Researcher: The target is a HIRAN domain-containing protein from Sphingomonas.

Target sequence: MNTERELSLAVVGIGYANADGSNRRFECQLCVPGEPVELRPEPKNKHDEYAVAVFSSRGVQLGYLTAERAPWIGGKLRSGEPAEAVFQELMPTAAAIRVRFGGGAPTLPQRASAGDPEPDFYPDEPAPDWGA

Starting minibinder: SRHFDALAAFSALFYAYRRNPEVGEALLNLVRTYGREGVLAGFRAYARENAPPEHQDEAEEYAEFLVNEIAEDLQ

Modeller: Every structure and outcome here is a computed prediction, with nothing measured in an assay.

Researcher: What happens in the first trial, with R2D, R19V and F65I in the binder?

Modeller: Predicted affinity falls, so the starting design remains the parent. Before, R2 grazes target D120, R19 forms a salt bridge with target E49, and F65 rests against target P71 and W72. The variant cannot be placed reliably. Losing the charge pair or the aromatic ring could be responsible.

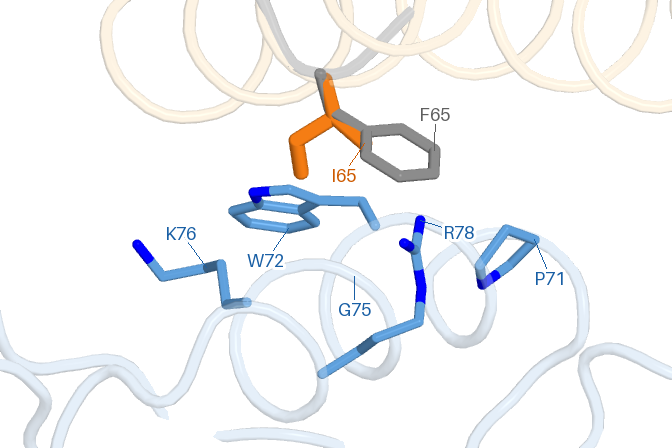
F65I overlaid on the parent's pose near target P71 and W72, with the old side chain gray, the new one orange and target residues blue. Here and below, any dashes link polar atoms that lie close in one sampled model; a bond that most other predictions lack is treated as absent in the text.

Researcher: What about L7I, in the binder's first helix?

Modeller: It is predicted to bind more tightly and becomes the parent. Leucine only brushes target E68 and R69, whereas isoleucine packs against R69, and binder Y62 gains a hydrogen bond to the target's E68 backbone. Branching nearer the main chain may suit this surface.

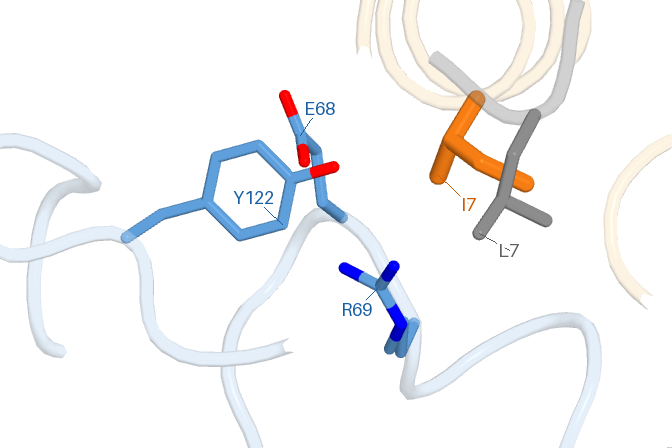
L7I beside target E68 and R69.

Researcher: How do S11H, F14Y and Y62L fare together?

Modeller: They make a far poorer predicted binder and are dropped. In the parent, S11 touches target E68, F14 lies against target Y50 and P71, and Y62 meets target W72 while hydrogen-bonding to the E68 backbone. No dependable pose emerges afterwards. Leucine lacks tyrosine's hydroxyl and histidine may crowd the site, but the effects cannot be separated.

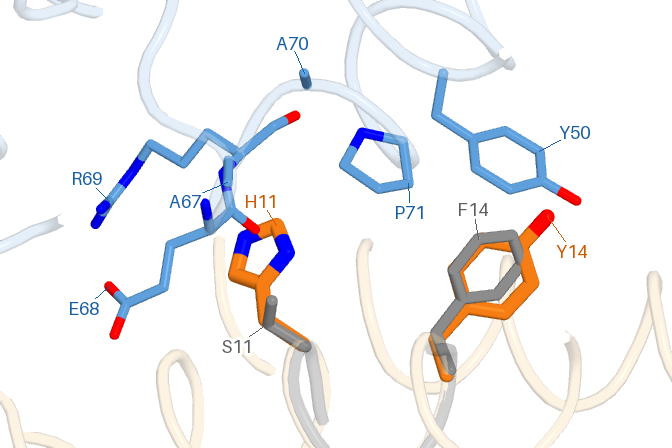
S11H and F14Y overlaid on the parent's pose near target Y50, E68 and P71.

Researcher: And F65W, in the fourth helix?

Modeller: Predicted affinity rises, and W65 is carried forward. Tryptophan keeps phenylalanine's contacts with target P71 and W72 and also reaches G75. The broader ring probably covers this target helix more fully, although binder R18 loses its hydrogen bond to target Y50.

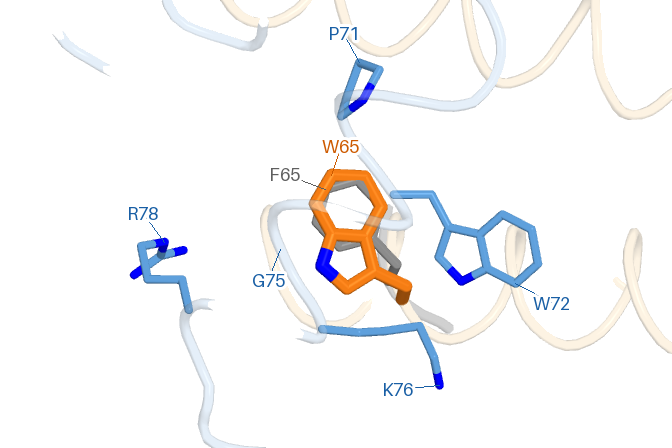
F65W beside target P71, W72 and G75.

Researcher: What does H3S do?

Modeller: Predicted binding is about the same, so the parent stays. This loop histidine only skims target D124, and serine makes no lasting contact, suggesting there is little to lose here.

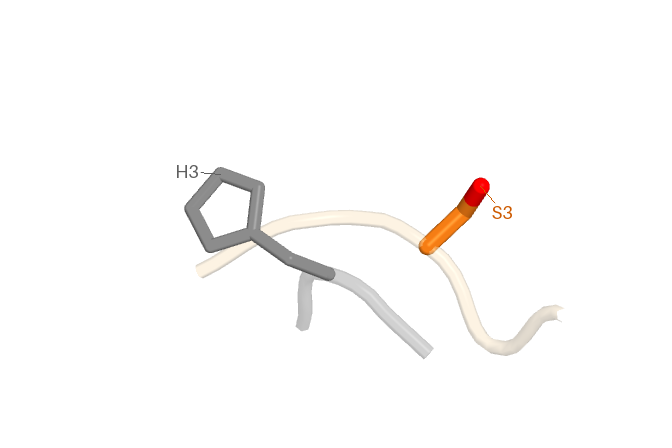
H3S with the parent overlaid on the new pose and no target residue close enough to draw.

Researcher: What comes of I7P, D57A and Y62V?

Modeller: The variant is predicted to bind more weakly and is set aside. P7 still meets target R69 and V62 still meets target W72, while A57 loses a faint contact with target R5. Binder W65 leaves target G75, though new contacts appear, including a salt bridge from binder D5 to target R69. Valine cannot supply tyrosine's hydrogen bond to the target backbone, and proline may strain the first helix; either could outweigh the gains.

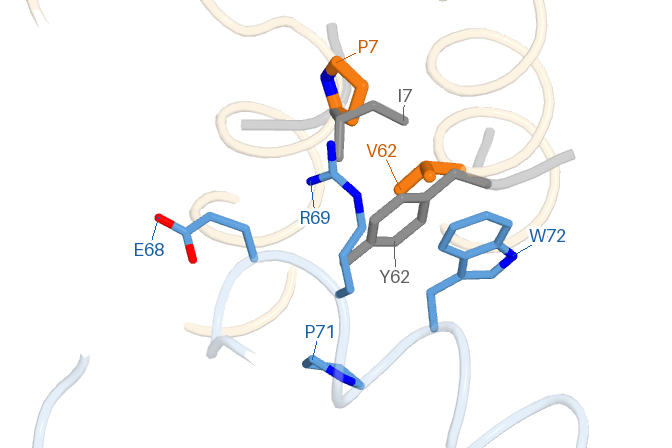
Y62V and I7P near target E68, R69 and W72.

Researcher: Suppose S11A, G24R and W65F come together?

Modeller: Predicted affinity falls sharply, and the parent stands. The variant has no trustworthy placement. Alanine lacks the hydroxyl that links S11 to the target's A67 backbone, and F65 undoes the earlier ring enlargement. G24, in the second helix, has no stable target contact in the parent, but arginine there could still contribute to the loss.

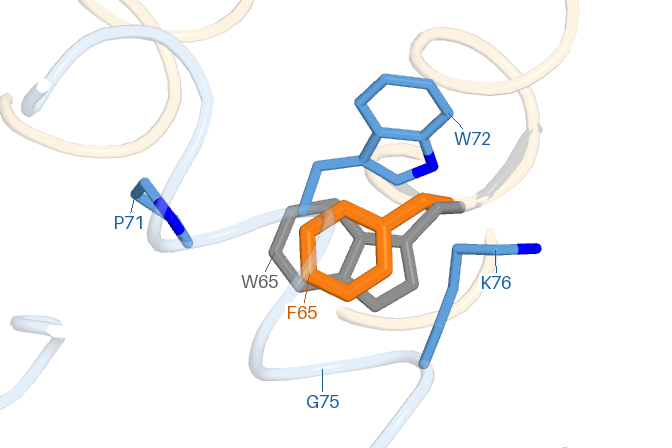
W65F overlaid on the parent's pose near target P71, W72 and G75.

Researcher: And S11R alone?

Modeller: It is predicted to bind far worse and is discarded. Serine sits against target E68 and hydrogen-bonds to the A67 backbone; with arginine, the pose is uncertain. A site so close to the target's main chain probably has room only for a small side chain.

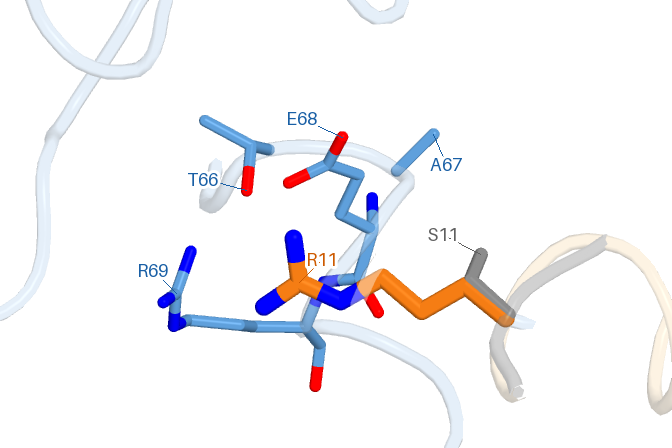
S11R overlaid on the parent's pose near target A67 and E68.

Researcher: How does the trial with Y15W, R18K and E61G turn out?

Modeller: It gives a poorer predicted binder, so none is kept. In a shifted pose, W15 retains target Y50 and P71 but trades tyrosine's hydrogen bond to D48 for one to the A67 backbone. K18 stays against target Y50 and adds a hydrogen bond. G61 loses the salt bridge to target R5 and most contact with W72, while binder R19 loses its bridges to target D48 and E49. The lost charge pairs may explain the decline.

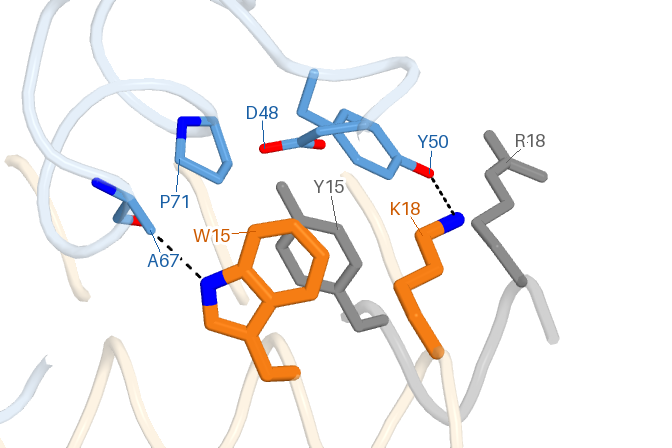
Y15W and R18K near target D48, Y50, A67 and P71.

Researcher: What if the only substitution is E61Y?

Modeller: That is predicted to impair binding greatly, and E61 stays. On the fourth helix, glutamate contacts target R5 and W72, forming a salt bridge with R5. Tyrosine touches both and adds target T3, but has no charge. The extra packing apparently cannot make up for the lost pairing, or the ring fits poorly.

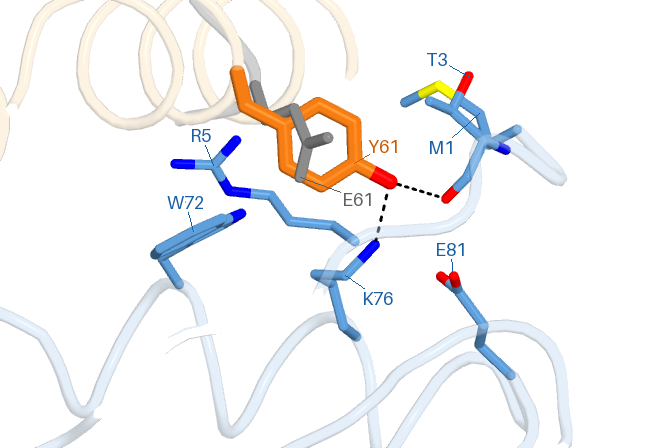
E61Y beside target T3, R5 and W72.

Researcher: What about D5P with Y15R?

Modeller: The pair is predicted to bind much more tightly, giving a new parent. Tyrosine hydrogen-bonds to target D48 and lies against Y50 and P71. With the pose shifted, R15 forms a salt bridge with target D48 and a hydrogen bond to the A67 backbone. Binder loop position 5 has no persistent contact either way. Arginine's fit to the acidic loop is a plausible cause, though neither substitution is tested alone.

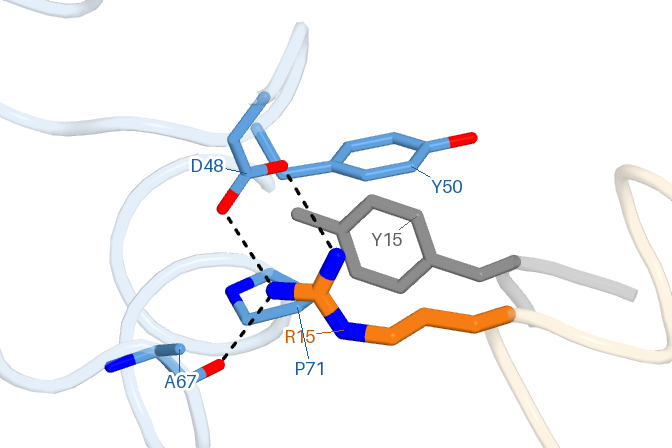
Y15R near target D48, Y50 and A67.

Researcher: How do A8P, A12L and E61D compare with that parent?

Modeller: They are predicted to improve binding, and all are carried forward. Position 8 still only grazes target E68, and position 12 stays out of contact. In this parent, E61 lies against target W72 and near the like-charged E4; the shorter aspartate just brushes W72, perhaps easing repulsion. The pose also moves, bringing binder I7 against target E68, so the credit remains unassigned.

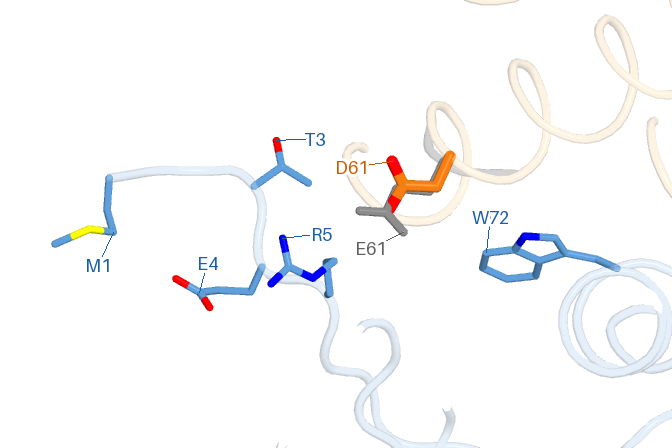
E61D near target E4, R5 and W72.

Researcher: And H55T?

Modeller: Predicted affinity is essentially unchanged, and H55 stays. Either side chain in this binder loop makes only glancing contact with target R69.

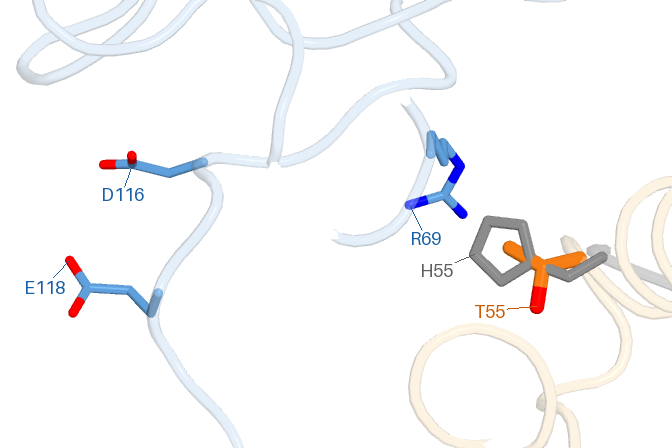
H55T near target R69, D116 and E118.

Researcher: What follows from E58L, in the fourth helix?

Modeller: The design is predicted to bind far more weakly and is not kept. Glutamate packs against target L7 and W72 and pairs with R69. Leucine keeps that packing and adds target R5 and E6, but cannot form the bridge. The pose shifts and, despite new contacts elsewhere, binder S11 loses its bond to target A67 and binder R15 its bridge to target D48. The negative charge may hold both helices in register.

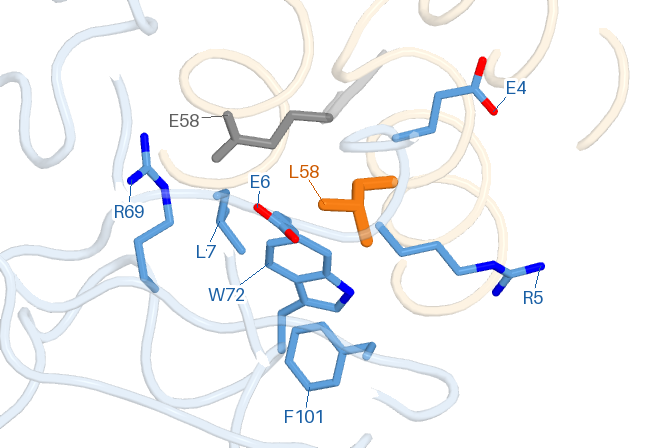
E58L among target R5, L7, R69 and W72.

Researcher: What about L30A with E58D?

Modeller: Predicted binding holds about level, leaving the parent in place. Position 30, in the second helix, has no regular target contact before or after. D58 gives up target L7 but keeps W72 and the R69 salt bridge, and adds a bridge to R5. Binder D61 also pairs with target R5, while binder R18 nears the like-charged target R78. This suggests that charge matters more than length at 58.

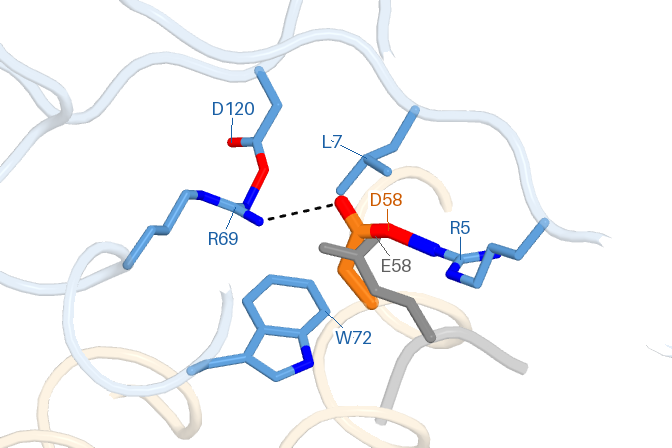
E58D near target R5, R69 and W72.

Researcher: How do I7F, R15K and Y62I fare?

Modeller: Predicted affinity falls steeply, so the parent is retained. There, I7 meets target E68 and R69, R15 engages target D48, Y50 and A67, and Y62 meets target W72 and the E68 backbone. The variant has no reliable pose to compare. Phenylalanine may be too bulky, lysine lacks arginine's spread of hydrogen-bond donors, and isoleucine removes tyrosine's ring and hydroxyl; any could contribute.

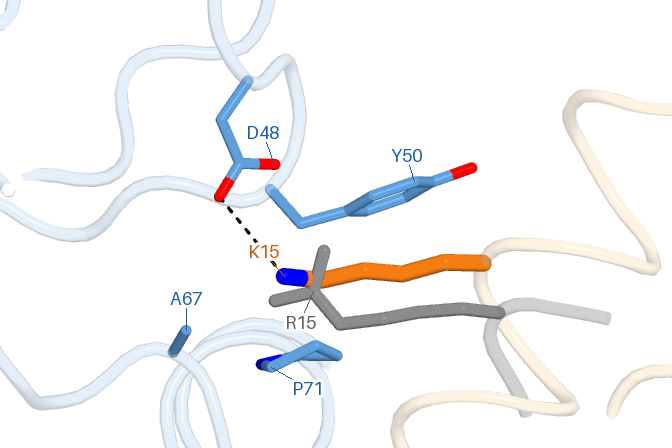
R15K overlaid on the parent's pose near target D48, Y50 and A67.

Researcher: Which design is best overall?

Modeller: The one carrying D5P, L7I, A8P, A12L, Y15R, E61D and F65W. It is predicted to bind far better than the start, with a confidently modelled interface.

Its sequence is: SRHFPAIPAFSLLFRAYRRNPEVGEALLNLVRTYGREGVLAGFRAYARENAPPEHQDEAEDYAEWLVNEIAEDLQ

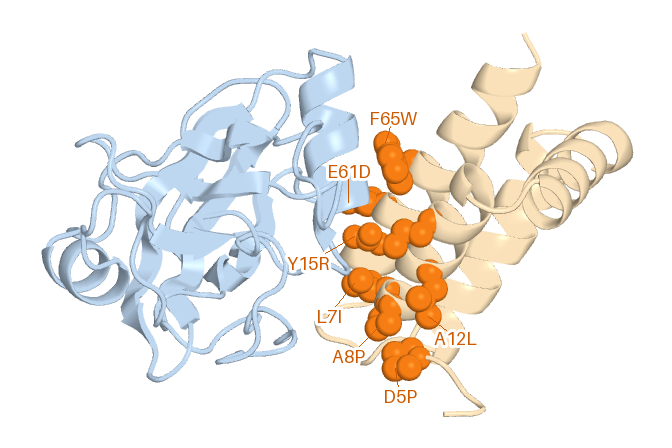
The final complex, with the target pale blue, the binder pale orange and side chains that differ from the start as orange spheres.

Researcher: What does this target want from a binder?

Modeller: On the binder's first helix, the predictions favor isoleucine at 7 against target E68 and R69, a small serine at 11 bonding to the target's A67 and E68 backbone, and arginine at 15 pairing with target D48. Binder F14 covers target Y50 and P71. On the fourth helix, they favor an acid at 58 for target R69, tyrosine at 62 for target W72 and the E68 backbone, and tryptophan at 65 across target P71, W72 and G75. The preferences at 14, 15 and 62 are less certain, since those positions change only alongside others.

The predictions argue against bulk at 11, an uncharged hydrophobic residue at 58 and tyrosine at 61, and more tentatively against aliphatic replacements at 62 or 65. They favor added packing where it leaves the central salt bridges and backbone hydrogen bonds intact.